Scientist: The target is the bacterial transcriptional regulator MraZ.

Target sequence: MTAIIGQYEYTLDPKNRVVVPPSYRNALIGEKGAHFILAIGQDGCLRLFLPSQWDRLVSEARTLTQEVQDKEKARAARRYLFASAVEAPLDEQGRILVPSNLKEIAALKKDVVIVGAGTWMELWAQERWTKYHKSAAAPAFTDLSKDLDI

Starting minibinder: SEKREEFRRLLRELYNEAKRKYEEEGDSKQAAVYMRYAFQALEKYPLDIDAAIESLKAVLEAIAQ

This is the structural model for those sequences.
């Protein structure tokens, strides 16, 4: 049986709250963070950032403009990310609230999957996650290194 | 740039790990998880190339264990 690191099957309760994986809750507490940042993802998921992960993204624009040839694309990507972001405080039961508009955009229902341990966490509707990982022809197996032709 | 080439190399390595999981082990869930890490790094690249490189290195080190 294969262990899947960073994949957690949770539920969204009737008040639109979802438990955050213990390792991520501990990371927030460890950096004395007041809240996560919840934002829209590009693949139909939501993204959940630690404050340190978010602050690094906010502070990096000057570094990236030196390394990125298409500065207008970099600015657009930054604006898209910031426009969707909301504060997501952790409650006493280890849960965050998903605002109704983000729930609708991500098509979240009762069953959700949380994925990731790298740069941020992703919240997926269970149906979208299942469709994603079952597709043999999906972009998941596209050689992404070719997309860096700049 | 040297960082762009390093990022490209690491991204291809992670892609190959995902492909191996899918094609050789039949583990579509684990392959998909690896691909989400790759997409996260790719989206972060224009915002913070150092963080994108760090995340790829961390994931690849975890896979090697």
């Amino acid at each position: 049986m294969t262990a899947i690191i960073g994949q957690y099957e949770y539920t969204l309760d009737p008040k639109n709250r979802v438990v955050v994986p213990p390792s991520y809750r501990n990371a927030l507490i460890g950096e004395k963070g007041a809240h996560f940042i919840l934002a829209i993802g590009q693949d139909g998921c939501l993204r959940l950032f630690l404050p340190s992960q978010w602050d690094r993204l906010v502070s990096e624009a000057r570094t990236l403009t030196q390394e990125v040839q298409d500065k207008e694309k970099a600015r657009a990507a930054r604006r898209y990310l910031f426009a969707s972001a909301v504060e997501a405080p952790l409650d006493e039961q280890g849960r965050i609230l998903v605002p109704s508009n983000l729930k609708e955009i991500a098509a979240l229902k009762k069953d959700v999957v949380i994925v990731g341990a790298g740069t941020w966490m992703e919240l997926w509707a269970q149906e979208r996650w299942t469709k994603y990982h079952k597709s043999a022809a999906a972009p998941a197996f596209t050689d992404l290194s070719k997309d860096l032709d700049i | 740039s040297e960082k762009r080439e390093e990022f490209r190399r690491l991204l291809r390595e992670l892609y190959n790990e995902a492909k191996r999981k899918y094609e050789e082990e039949g583990d579509s869930k684990q392959a998909a998880v690896y691909m989400r890490y790759a997409f996260q790094a790719l989206e972060k690249y224009p915002l913070d190339i150092d963080a994108a490189i760090e995340s790829l290195k961390a994931v690849l080190e975890a896979i090697a264990q």

Every structure and outcome here is predicted, and none is measured. What does the binder mutation R36H do?

Colleague: It ranks far worse than the start. R36, on the binder's second helix, forms salt bridges with the target's D43 and E122 and lies against V115, W124, W129 and Y132. Histidine is shorter and mostly neutral, so it probably cannot pair with those acids, though the variant has no reliable pose to inspect.

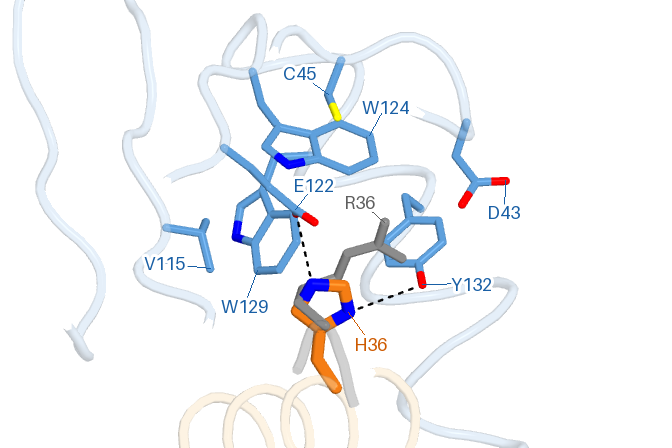
Binder mutation R36H, with the old side chain gray, the new one orange, and target residues including D43, E122 and W129 blue. These views use one predicted model apiece and draw its polar contacts as dashes; the text follows the consensus of the predictions, so the two can differ.

Scientist: What about valine there, R36V?

Colleague: That scores below the start. Its placement is uncertain, but a small hydrocarbon cannot supply either salt bridge.

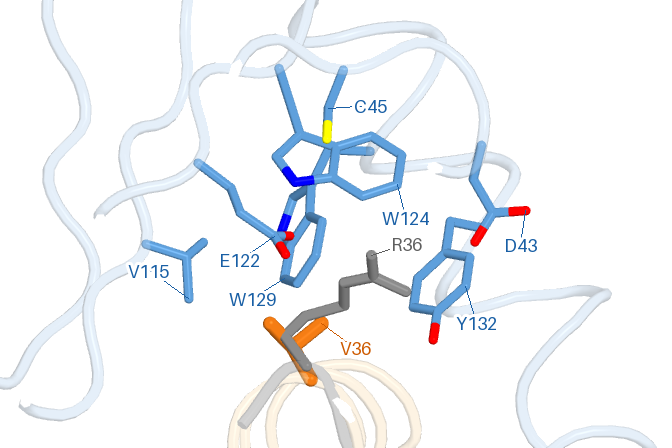
R36V among the target's D43, V115, E122 and W129.

Scientist: And the longer leucine, R36L?

Colleague: It also ranks worse, without a dependable pose. Leucine might mimic arginine's nonpolar stem against the target's aromatic rings, but it lacks the charged tip.

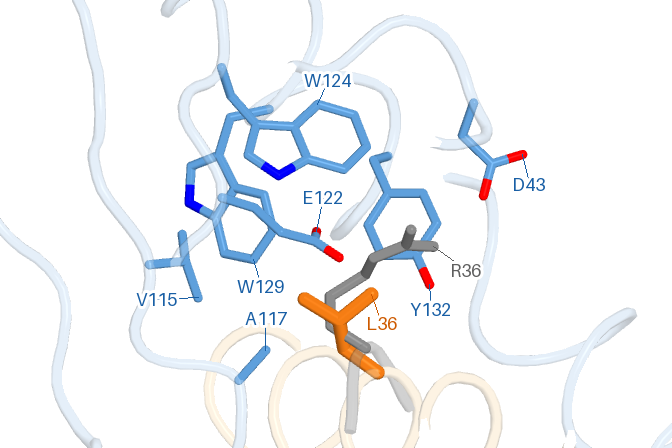
R36L with target residues D43, A117, E122 and W124.

Scientist: How does a polar side chain fare, as in R36N?

Colleague: Far below the start. The new contacts are unresolved, but asparagine is short and neutral, and likely gives up both charge pairing and nonpolar packing.

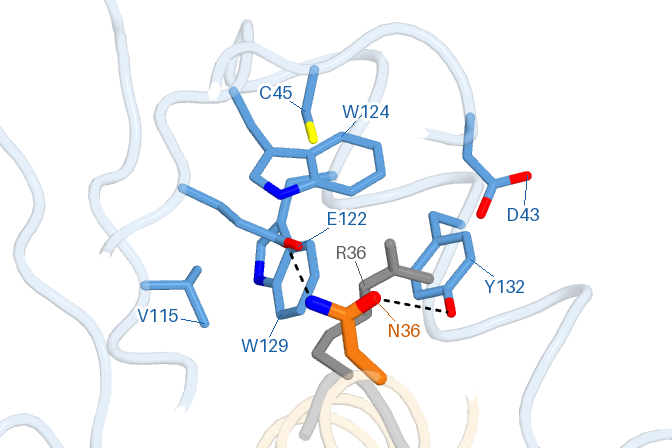
R36N near the target's D43, E122 and Y132.

Scientist: On the binder's first helix, what happens with A18K?

Colleague: The design ranks worse than the start. A18 only grazes the target's F141. A long, charged lysine may be hard to accommodate there, but with no trustworthy pose the cause stays open.

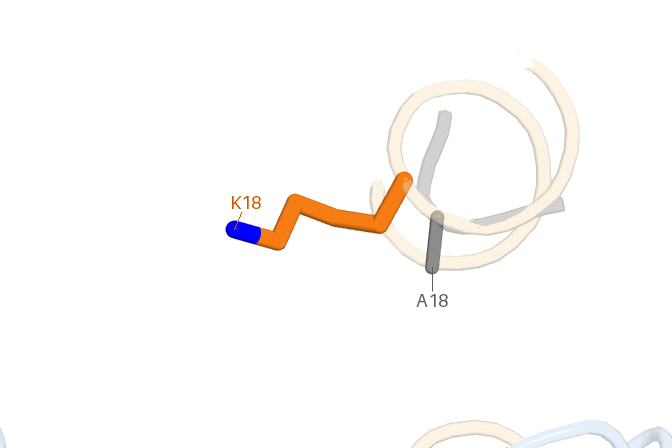
A18K laid onto the earlier design's pose, with no target residue close enough to draw.

Scientist: And P46V, late in the second helix?

Colleague: It scores about level with the start and is not kept. Proline brushes the target's L64 and V68, while valine makes no lasting contact, so there seems little to lose. Elsewhere, binder K29 picks up target Q7.

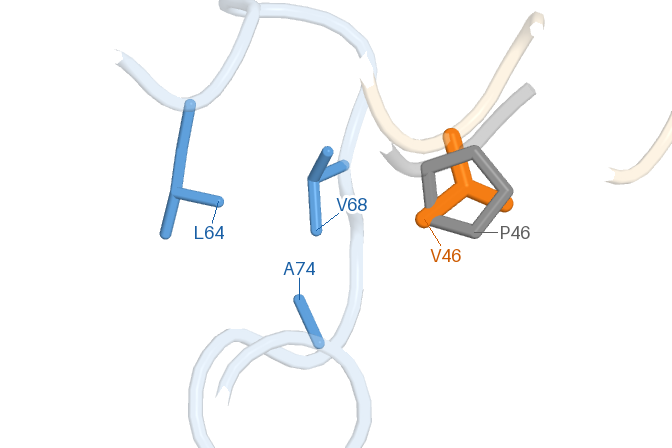
P46V with the target's L64, V68 and A74.

Scientist: Back at binder position 36, what does R36F give?

Colleague: A far worse ranking than the start, and no settled pose. A ring might seem suited to the target's W124, W129 and Y132, but it offers nothing to replace arginine's salt bridges.

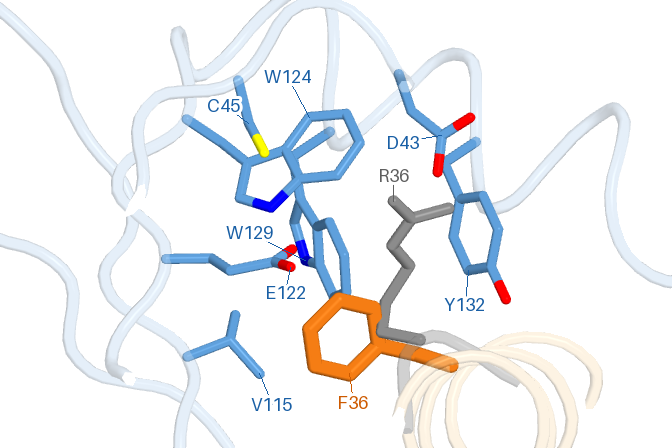
R36F beside target residues E122, W124, W129 and Y132.

Scientist: What about V33D, a helical turn away?

Colleague: It scores far below the start. Binder V33 rests against the target's V115 and W129. The variant cannot be placed reliably, but burying a charge on that nonpolar patch is probably costly.

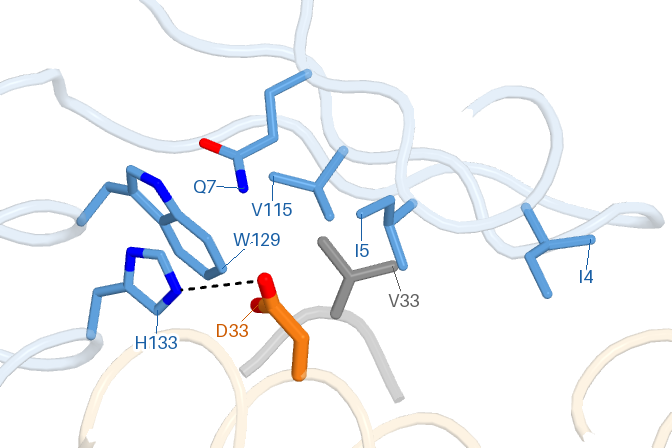
V33D with the target's I5, Q7, V115 and W129.

Scientist: How does the flexible methionine of R36M do?

Colleague: Far worse than the start. Its contacts are uncertain, but the result suggests that a long, flexible chain is insufficient without a charge for the target's acids.

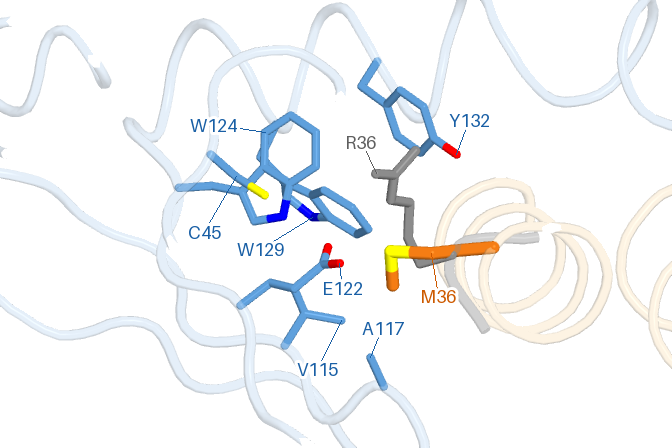
R36M among target residues V115, E122, W124 and W129.

Scientist: And glutamine, R36Q?

Colleague: This too lands far below the start, with no clear pose. Glutamine can donate hydrogen bonds, but a neutral amide apparently cannot stand in for arginine's salt bridges.

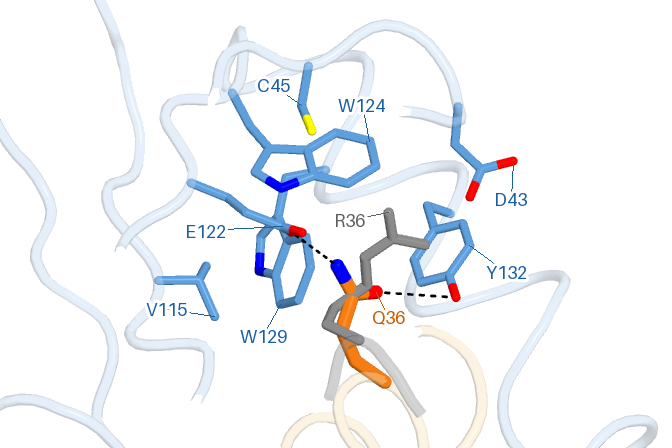
R36Q near the target's D43, E122 and W124.

Scientist: What does tyrosine do, in R36Y?

Colleague: It ranks far worse than the start. A hydroxyl on the ring does not restore the missing charge. This variant also lacks a reliable pose, so contacts cannot explain why valine and leucine lose less than the other replacements.

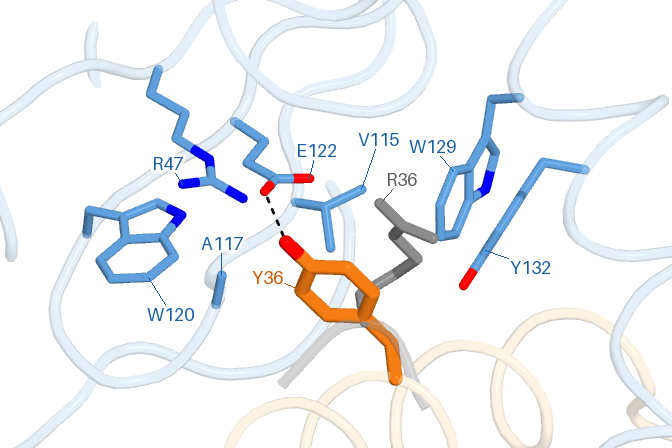
R36Y with target residues R47, W120, E122 and Y132.

Scientist: The next step is D48L, in the binder's loop after the second helix. How does it compare?

Colleague: About even, so the start remains the current lead. Aspartate forms a salt bridge with target R56 but sits near the like-charged E60. Leucine drops both the attraction and the repulsion and lies against E60 and L64, so the effects may cancel. Elsewhere, binder K29 gains target Q7, while binder M35, E43 and L47 lose L144, W120 and E60, respectively.

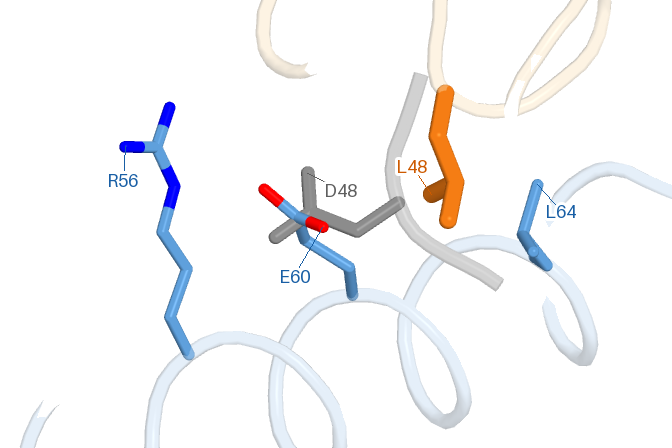
D48L beside the target's R56, E60 and L64.

Scientist: And A51W, on the third helix?

Colleague: It scores far above the start and becomes the current lead. Alanine hardly reaches target R56, whereas tryptophan spreads across Q53, R56, L57 and W120, probably covering surface that was left unused. Binder R36 also gains a hydrogen bond to the target's Q42 backbone, and binder K44 one to T119, while binder L47 leaves E60.

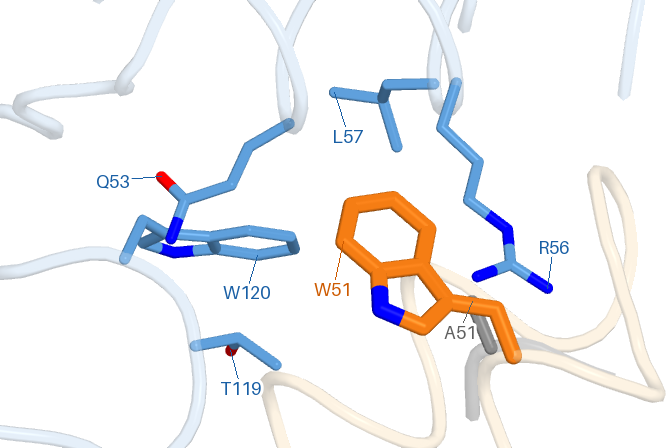
A51W with target residues Q53, R56, L57 and W120.

Scientist: With W51 in place, what does R36V do?

Colleague: It ranks worse than the current lead. Valine sits against the target's V115, W129 and Y132, but the salt bridges to D43 and E122 disappear, as do the hydrogen bonds to Q42 and Y132 and the contact with W124. Nonpolar packing seems to do only part of arginine's job, and R36 stays.

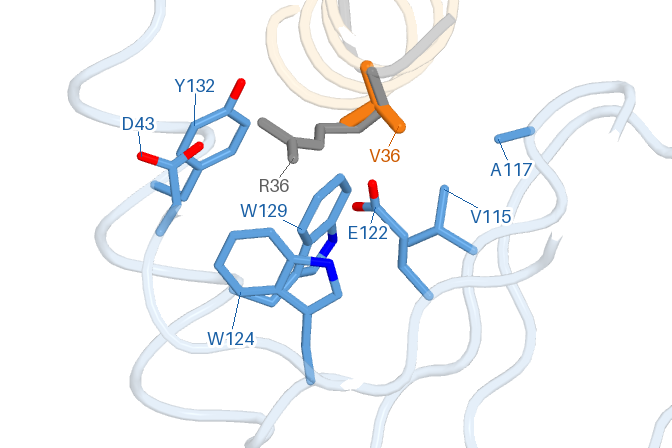
R36V among the target's D43, V115, E122, W129 and Y132.

Scientist: What about K44T, on the second helix?

Colleague: That ranks better, and is carried forward with W51. Lysine hydrogen-bonds to target T119 and leans on T119 and W120, whereas threonine only skims them. Binder A58 gains contact with target A3, and binder R36 loses its bond to Q42. A shorter side chain may fit more easily where W51 also meets W120, but the contacts do not clearly explain the gain.

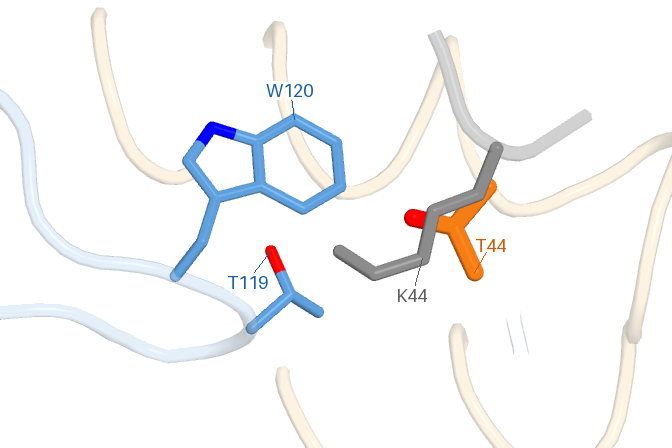
K44T beside target residues T119 and W120.

Scientist: How does V33I fare on that design?

Colleague: The ranking is essentially unchanged, so valine stays. Isoleucine keeps the target's Q7 and W129 but loses V115. Binder S28 gains a hydrogen bond to the target's H133 backbone, and binder K29 meets Q7. Taken with V33D, this suggests that nonpolar character matters more here than exact size.

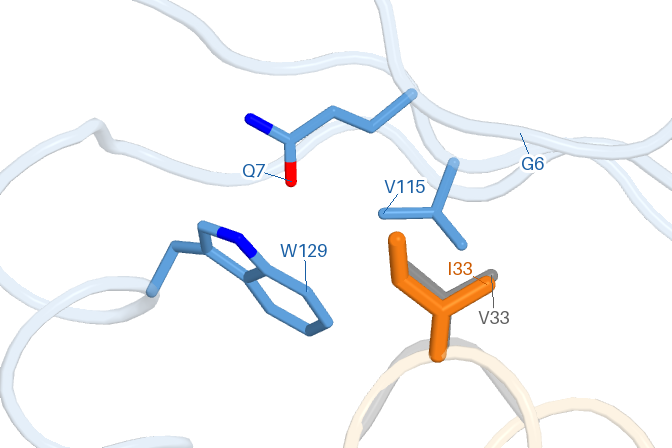
V33I with the target's G6, Q7, V115 and W129.

Scientist: And F39A, also on the second helix?

Colleague: It scores above the current lead and replaces it. Phenylalanine touches target A140, while alanine has no stable contact. Binder Y37 trades a hydrogen bond to the target's G6 backbone for one to the A117 backbone, and meets G118. Binder F7 gains target I150, while binder V33 and L42 lose Q7 and L144, respectively. Removing the ring may let the helices settle differently, though that is an inference.

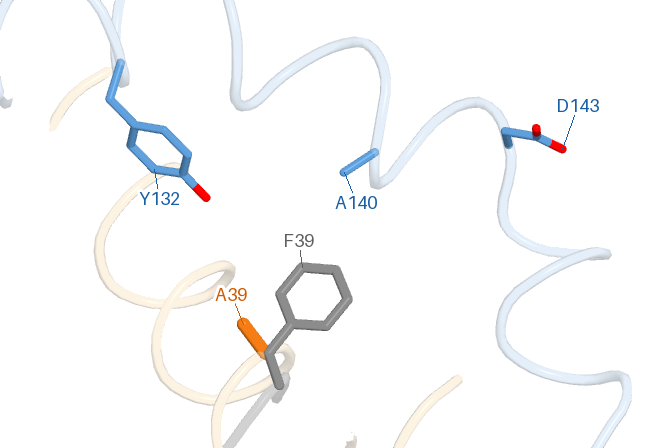
F39A near target residues Y132, A140 and D143.

Scientist: Which design ranks best overall?

Colleague: The one combining A51W, K44T and F39A. It scores far above the start, and its interface is predicted with confidence.

Its sequence: SEKREEFRRLLRELYNEAKRKYEEEGDSKQAAVYMRYAAQALETYPLDIDWAIESLKAVLEAIAQ

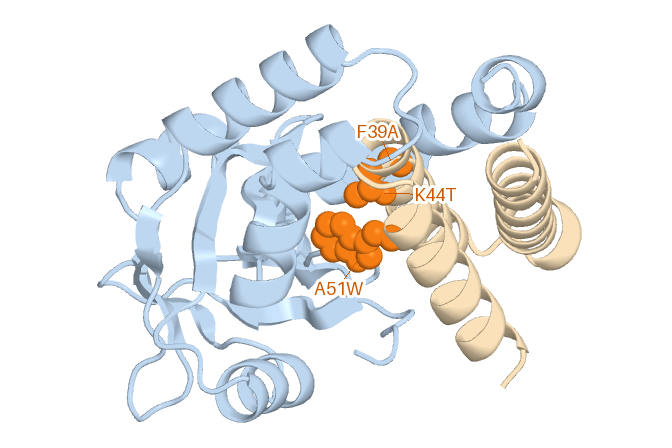
The whole final complex, with the target pale blue, the binder pale orange, and side chains that differ from the start as orange spheres.

Scientist: So what does this target want from a binder?

Colleague: The predictions favor arginine at binder position 36, pairing with the target's D43 and E122 amid aromatic rings. They also favor valine or isoleucine at 33, against target W129, and a broad tryptophan at 51, against Q53, R56 and L57. With that tryptophan present, threonine outranks lysine at 44, and with both in place, alanine outranks phenylalanine at 39.

Other binder positions support the modelled interface, though no step tests them. Y37 and Q40 hydrogen-bond to the target's backbone, E43 and E54 pair with target R47 and R56, and the first helix covers the target's F141, L144, L148 and I150. Binder positions 46 and 48 each tolerate the one replacement tried.

The predictions argue against replacing R36, whether with a polar, aliphatic or aromatic side chain, and against putting aspartate at 33 or lysine at 18.